Engineer: The target is a DUF3127 domain-containing protein from Bacteroides gallinaceum, and the binder is a nanobody.

Target sequence: MSFEIGGKIIAVLDKRNGISASTNTPWSVQQYVIETHEQYPKKLCFDVFGEDKINQFNIQIGEELTVYFDINAREYQGRWYNSFRAWKVERTTSQPSIPAQPVIDDEKDELDILFGSSEEEPPF

Starting design: EVQLVESGGGVVQPGGSLRLSCVASRITAPPKYMAWYRQTPGNQRDWLATINDFGDALYADSVKGRFTVSRDNAKNTVYLQMNSLRPEDTALYYCRDLDGDYWGQGTLVTVSS

Co-folded model of the target and the binder:
């Protein structure tokens, strides 16, 4: 059985690599948040496991995707914790990709004036 | 204050097998990602394997096909089954909780005749 969710990627979280002194750490996990376009939007935070899949899926903030995922739950001391792991993504309607670099533009403030809202979050 | 305790290390002949265990305690939520590393004297810790809570695993090329990571979520325990052991597998073996970045104290594996 498989599950799917379509929407816009609204967050790309930092990759989790091992803090290994070895330079050969070929594994990673990365989390993303997708938001549906329903009247009452739903959000799903899901994982991509492994550097190969992270690179293959190449998920960027702002993309419109259908994410295919598996579900699991773990119990601990009477509480249940859900997990969602993507195994496939599809792009049903192409839009130009936004560069996925977290590079901070020193002059970002000048660009934000067009939207009428002010700056991003205070922490550098 | 998560506590990870490895066990199952010991002395084994080349070609032998061992099964390591890592029990997580004092946790506030069940770990999602667990990993195994090893360290030889004078060297940095080398990554061996990572397992998620679906049971999917990733392996370093040096151990693929010989080592198998598995887990029992009900016991908050992760295992490393080591087969076809070689003298170069002699090391201190650590488990690691990747979510909270916690390490165990290590368990020694010695492969010698």
């Amino acid at each position: 059985m498989s599950f799917e969710i379509g929407g816009k990627i609204i967050a790309v979280l930092d990759k989790r690599n091992g803090i290994s002194a070895s330079t050969n750490t070929p594994w990673s996990v990365q989390q993303y948040v997708i938001e549906t376009h329903e009247q009452y939007p739903k959000k799903l935070c899901f994982d991509v496991f492994g550097e190969d899949k992270i690179n293959q899926f190449n998920i960027q903030i702002g993309e419109e995707l259908t994410v295919y995922f598996d579900i699991n739950a773990r119990e601990y001391q009477g509480r249940w914790y859900n997990s969602f792991r993507a195994w496939k993504v599809e792009r049903t309607t192409s839009q130009p990709s936004i560069p996925a670099q977290p590079v901070i533009d020193d002059e970002k403030d000048e660009l934000d004036i067009l939207f009428g809202s002010s700056e991003e979050e205070p922490p550098f | 204050e998560v506590q990870l305790v490895e066990s199952g290390g010991g002395v084994v002949q080349p070609g032998g097998s061992l099964r390591l265990s890592c029990v997580a305690s004092r946790i506030t939520a069940p770990p999602k990602y667990m990993a195994w590393y090893r360290q030889t004297p004078g060297n940095q810790r080398d990554w061996l394997a990572t397992i998620n809570d679906f049971g999917d695993a990733l392996y370093a090329d040096s151990v693929k096909g010989r080592f198998t990571v598995s887990r029992d979520n009900a016991k908050n325990t992760v295992y490393l089954q080591m087969n076809s052991l070689r003298p170069e597998d002699t090391a201190l073996y650590y488990c690691r909780d990747l979510d909270g970045d916690y390490w165990g104290q290590g368990t020694l594996v010695t492969v010698s005749s």

How does it sit on the target?

Analyst: Every structure and binding effect here is computed, not measured. Numbering runs sequentially along each chain, without an antibody scheme. The nanobody lies mostly against the target's strands. CDR1 meets target Arg74, Tyr76 and Tyr81 and reaches Asp47. CDR2 covers target Phe49 and the strands bearing Asn72 and Arg85, while CDR3 touches target Arg16, Ile19 and Trp27.

Engineer: Binder Ala29, in CDR1, rests against target Tyr81. What does A29Y do?

Analyst: Predicted binding is about the same, so the starting design remains the incumbent, the one each change is made on. The tyrosine still meets target Tyr81, apparently gaining nothing from its size. Elsewhere, target Arg16 trades a backbone hydrogen bond with binder Leu98 for a salt bridge with binder Asp99.

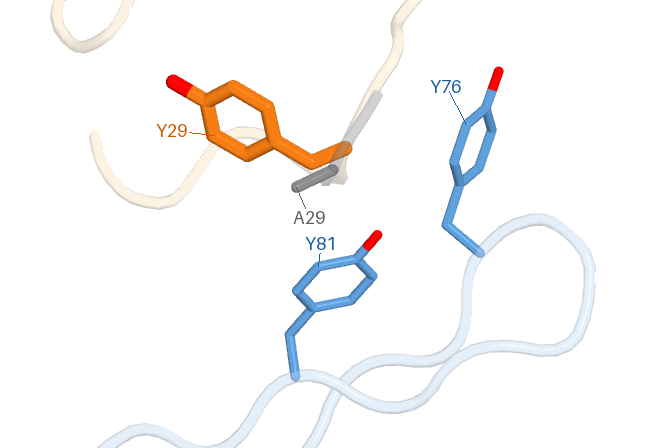
A29Y beside target Tyr76 and Tyr81, with the old side chain gray, the new one orange and target residues blue. Here and below, any dashes link polar atoms that lie close in one sampled model; the text goes by what most predictions agree on, which may be fewer bonds.

Engineer: Binder Lys32, also in CDR1, forms a salt bridge with target Asp47. What about K32L?

Analyst: That variant is predicted to bind worse. Leucine only grazes target Asp47, Arg74 and Ser83. Binder Asp53 gains a hydrogen bond to target Asn72, but the lost charge pair probably matters more.

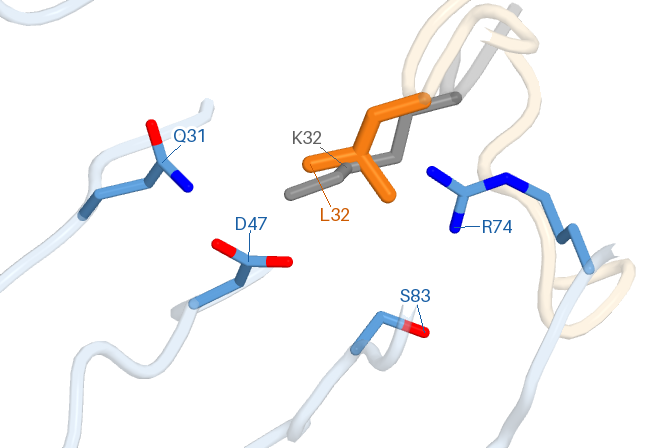
K32L with target Gln31, Asp47, Arg74 and Ser83.

Engineer: In CDR2, Asp56 lies against target Phe49 and forms a salt bridge with target Arg85. How does D56P fare?

Analyst: It is predicted to impair binding severely, and the nanobody can no longer be placed with confidence. Proline removes the charge and restricts the backbone, and either could be responsible.

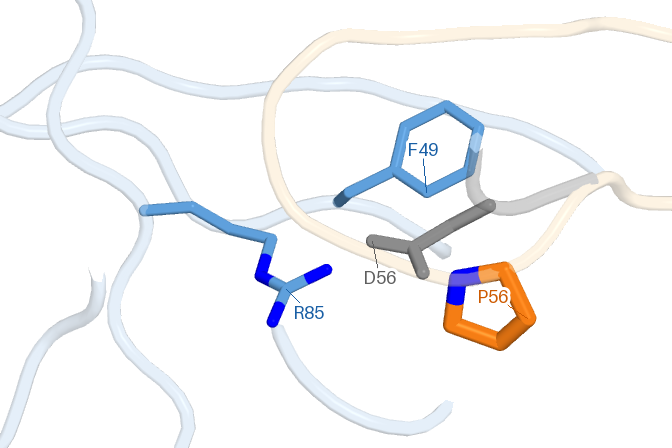
D56P laid onto the earlier pose, with target Phe49 and Arg85.

Engineer: Asn52, in the same loop, also touches target Phe49. What happens with N52D?

Analyst: Predicted binding hardly moves, and the incumbent stays. Aspartate keeps that contact and adds a salt bridge to target Arg85. However, binder Phe54 loses touch with target Phe84, and binder Asp56 with target Phe49, which may cancel the gain. Target Arg16 again trades its bond to binder Leu98 for a bridge to Asp99.

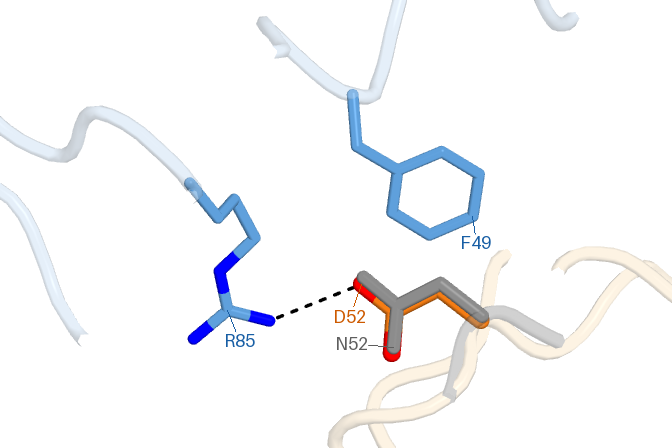
N52D with target Phe49 and Arg85.

Engineer: And D56N, at the binder aspartate that pairs with target Arg85?

Analyst: This variant is predicted to bind far worse, with no dependable placement. Asparagine is nearly the same size but neutral, which suggests that the negative charge is what counts here.

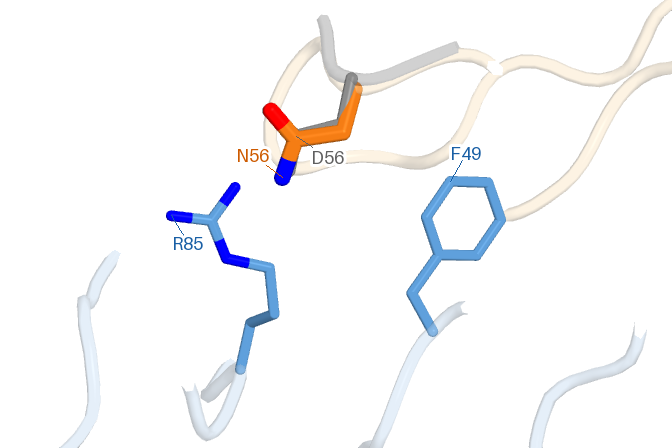
D56N laid onto the earlier pose, with target Phe49 and Arg85.

Engineer: Ile27, in CDR1, leans on target Tyr76 and makes a backbone hydrogen bond to it. What does I27F give?

Analyst: Essentially unchanged predicted binding, so isoleucine stays. Phenylalanine still lies against target Tyr76, and an aromatic ring seems to offer no advantage there.

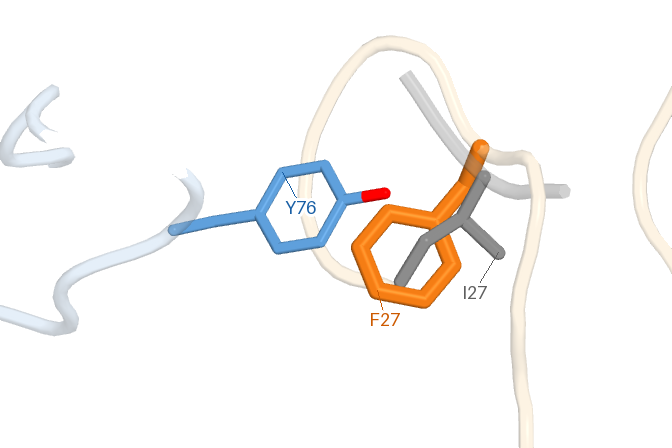
I27F with target Tyr76.

Engineer: What about D56E, again where the binder meets target Phe49 and Arg85?

Analyst: The change is predicted to improve binding, and this variant becomes the incumbent. Glutamate keeps the same contacts, including the salt bridge, so they alone don't explain the gain. Its extra methylene may let the charge reach target Arg85 more comfortably.

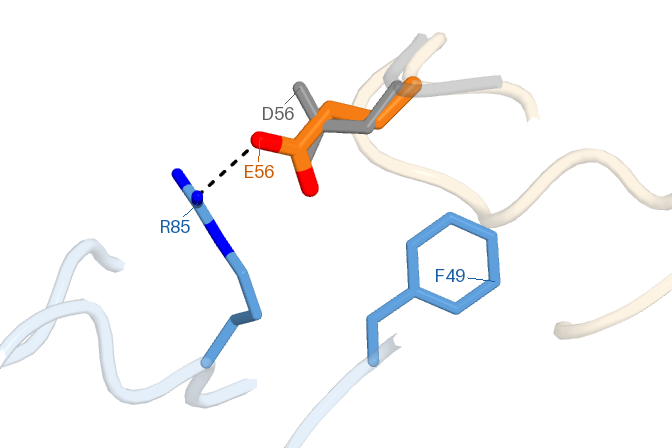
D56E with target Phe49 and Arg85.

Engineer: Thr50, in CDR2, contacts target Phe49. What does adding T50M do?

Analyst: The variant is predicted to bind better, so the incumbent now carries Met50 and Glu56. Methionine reaches target Trp27 as well as Phe49. Its long, flexible, nonpolar side chain probably fills space by these rings that threonine cannot.

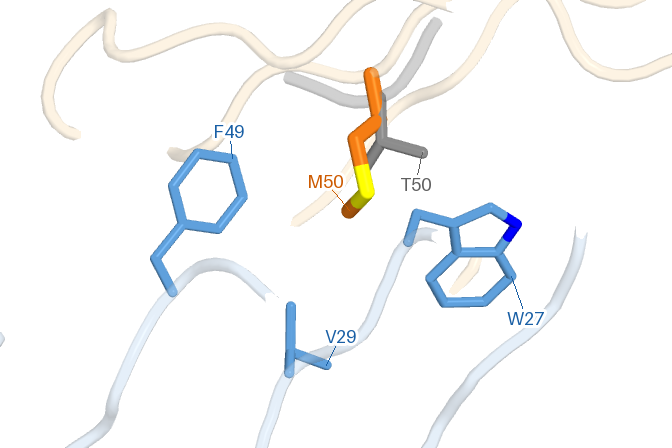
T50M with target Trp27, Val29 and Phe49.

Engineer: Asp53, in CDR2, has a salt bridge to target Arg74, a hydrogen bond to target Ser83 and a backbone hydrogen bond to target Asn72. How does D53L compare?

Analyst: It is predicted to bind far worse than the incumbent, and no reliable arrangement emerges. Leucine can make neither of the side-chain bonds, which likely explains the loss.

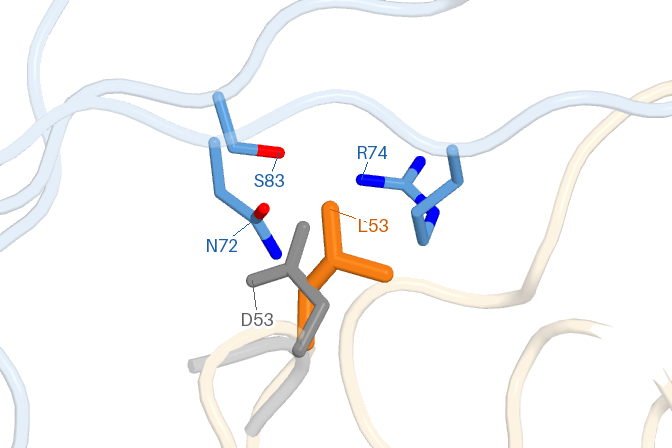
D53L laid onto the earlier pose, with target Asn72, Arg74 and Ser83.

Engineer: Pro30, in CDR1, nestles among target Arg74, Tyr76 and Tyr81, with a backbone hydrogen bond to that arginine. What follows from P30T?

Analyst: Threonine is predicted to impair binding greatly, leaving the complex uncertain. Proline's ring suits aromatic faces and stiffens a loop, so both the fit and the shape of CDR1 may suffer.

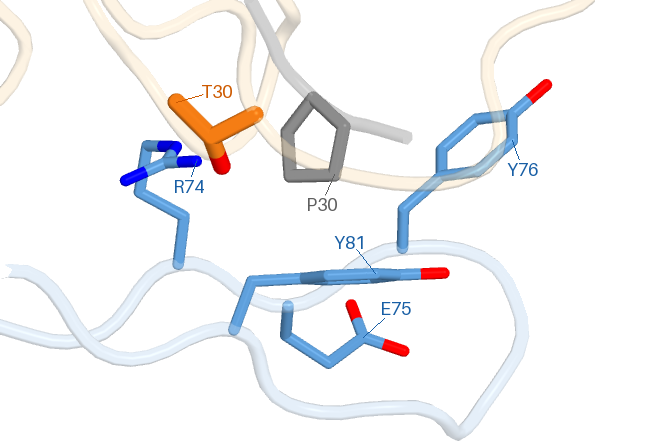
P30T laid onto the earlier pose, with target Arg74, Glu75, Tyr76 and Tyr81.

Engineer: Its neighbor, binder Pro31, only brushes target Arg74. And P31E?

Analyst: That one is predicted to bind worse. The backbone hydrogen bond to target Arg74 shifts from binder Pro30 to Glu31, with no new salt bridge, and binder Arg71 ends up near that same arginine. Repulsion between the positive charges, or a looser loop, could be the cost.

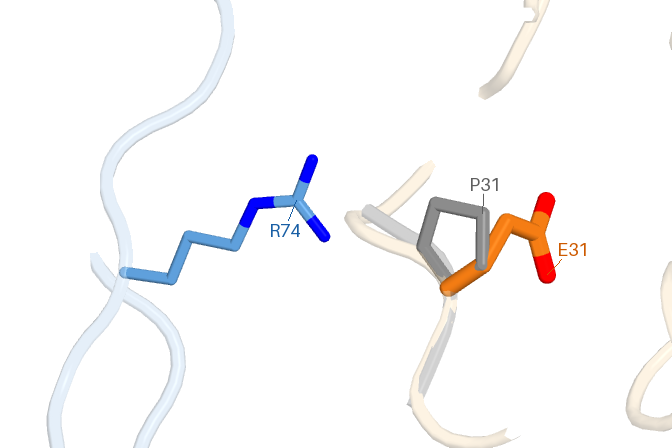
P31E with target Arg74.

Engineer: What does D53F do to the binder aspartate that bonds with target Asn72, Arg74 and Ser83?

Analyst: It is predicted to impair binding heavily, and the nanobody's position becomes unclear. A ring can stack on arginine, but here that seems no substitute for the charge pair and hydrogen bond.

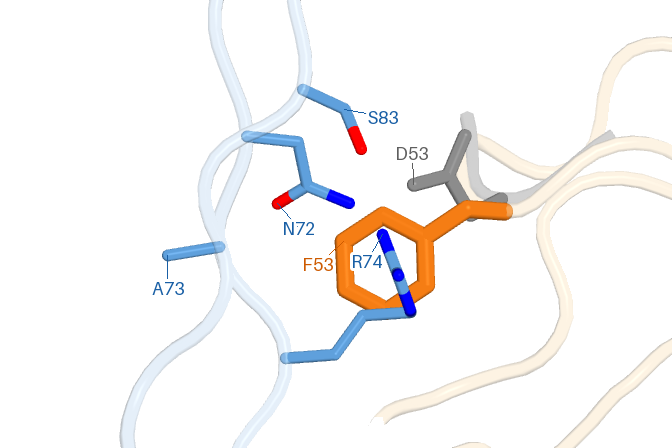
D53F laid onto the earlier pose, with target Asn72, Ala73, Arg74 and Ser83.

Engineer: Binder Asn52 still touches target Phe49. How does N52D fare alongside Met50 and Glu56?

Analyst: It is predicted to bind about as well as the incumbent and is not kept. The bridge to target Arg85 appears again, and binder Glu56 pairs with target Lys53. Binder Pro31 and Leu98 gain contacts with target Arg74 and Arg16 respectively, while binder Leu58 loses target Gly50. The added salt bridges may only repay the cost of stripping water from the charges.

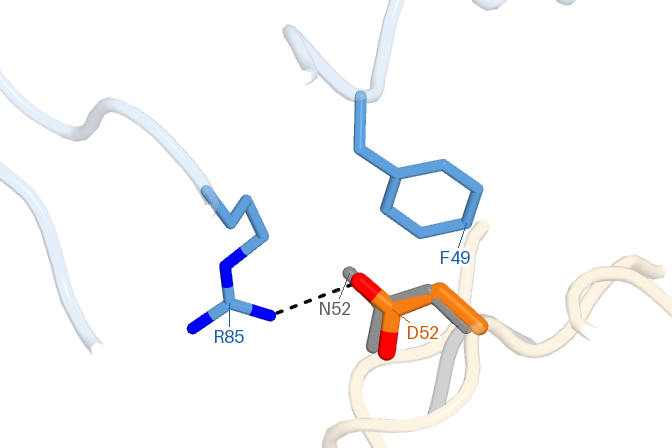
N52D beside target Phe49 and Arg85.

Engineer: Phe54, in CDR2, lies across target Asp70, Ile71, Asn72, Ser83, Phe84 and Arg85. What about F54H?

Analyst: With histidine, the nanobody is predicted to bind far worse and has no trustworthy placement. The smaller, more polar ring probably covers these two strands poorly.

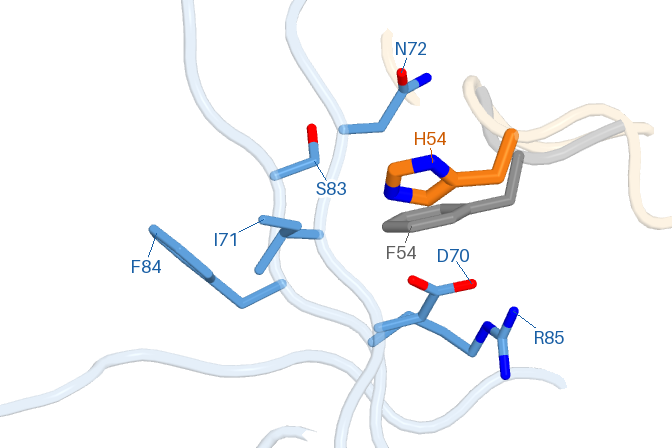
F54H laid onto the earlier pose, with target Asp70 to Asn72 and Ser83 to Arg85.

Engineer: Leu58, in CDR2, now sits against target Phe49 and Gly50. What is the effect of L58P?

Analyst: It is predicted to impair binding sharply. Proline keeps only target Phe49, and the effects spread. Binder Asp53 loses its bridge to target Arg74 and lies near the like-charged target Asp47. Binder Ile27 loses its hydrogen bond to target Tyr76, and binder Pro30 its packing with target Arg74, although binder Pro31 gains a backbone bond there. Proline may distort the backbone supporting CDR2 and so shift the whole fit.

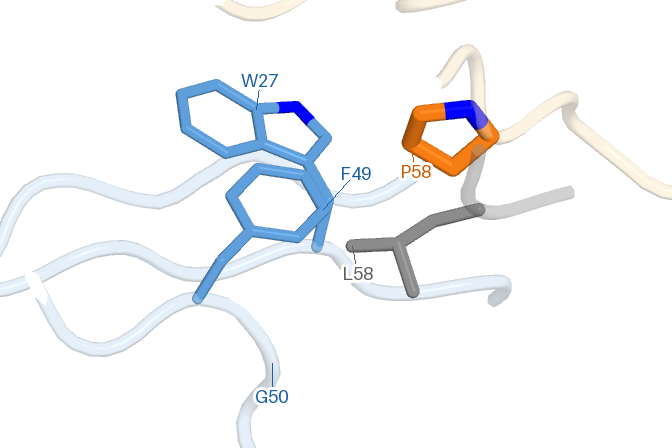
L58P with target Trp27, Phe49 and Gly50.

Engineer: And D53S, where the binder's aspartate engages target Asn72, Arg74 and Ser83?

Analyst: This variant is predicted to bind far worse, with no convincing bound structure. Small, polar serine suffers like leucine and phenylalanine, so the missing carboxylate is a likelier common cause than bulk.

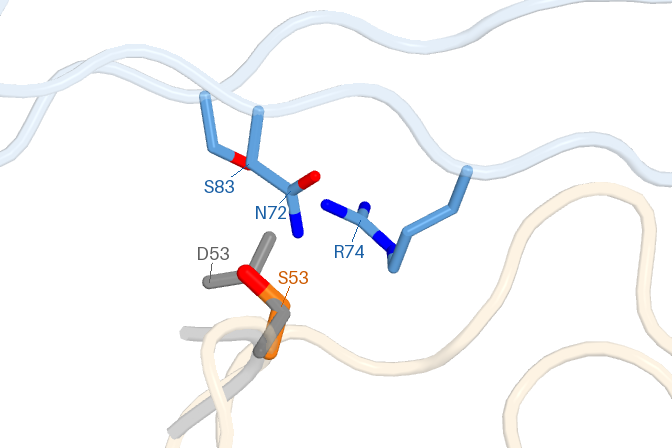
D53S laid onto the earlier pose, with target Asn72, Arg74 and Ser83.

Engineer: Arg96, in CDR3, only skims target Trp27 in the incumbent. What does R96H do?

Analyst: It is predicted to improve binding and joins the incumbent. Histidine makes no consistent target contact, and binder Tyr33 loses its hydrogen bond to target Asp47, so the contacts don't explain the result. An indirect effect on the shape or charge of CDR3 is possible.

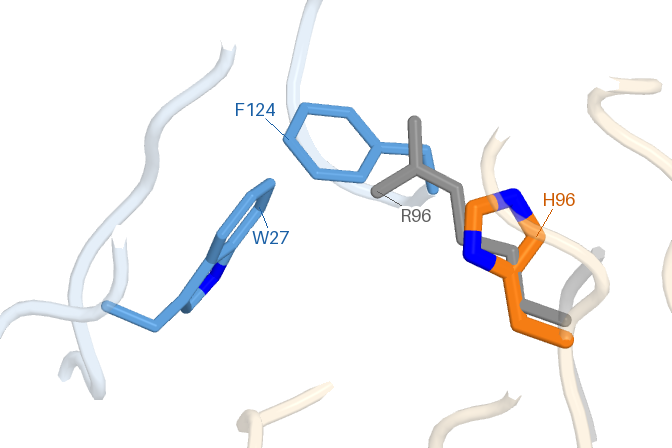
R96H with target Trp27 and Phe124.

Engineer: Which design is best overall?

Analyst: The one carrying T50M, D56E and R96H, which is predicted to bind far better than the start.

Final design: EVQLVESGGGVVQPGGSLRLSCVASRITAPPKYMAWYRQTPGNQRDWLAMINDFGEALYADSVKGRFTVSRDNAKNTVYLQMNSLRPEDTALYYCHDLDGDYWGQGTLVTVSS

Its interface is modelled with confidence and includes framework contacts: binder Asp46, Trp47 and Asp61 meet the target stretch from Ser20 to Trp27, and binder Trp103 meets target Phe124.

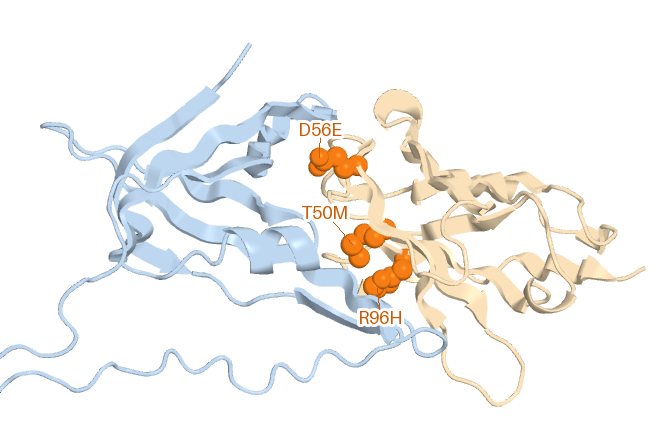
The final complex, with the target pale blue, the binder pale orange and the changed side chains as orange spheres.

Engineer: So what does this target want from a binder?

Analyst: The predictions favor a CDR2 that combines acids with nonpolar side chains. The binder's Asp53 pairs with target Arg74, and an acid at binder position 56, preferably glutamate, pairs with target Arg85. Binder Phe54 covers the strands bearing those arginines, binder Met50 spans target Trp27 and Phe49, and binder Leu58 lies alongside. In CDR1, they favor Pro30 against the target's tyrosines, Pro31 beside it and Lys32 opposite target Asp47. In CDR3, histidine is preferred to arginine at position 96, for unclear reasons.

They argue against removing the binder's charges at 32, 53 or 56, replacing the CDR1 prolines, putting histidine at 54 or introducing proline at 56 or 58. Aromatic rings at 27 or 29 and an extra acid at 52 bring no predicted gain.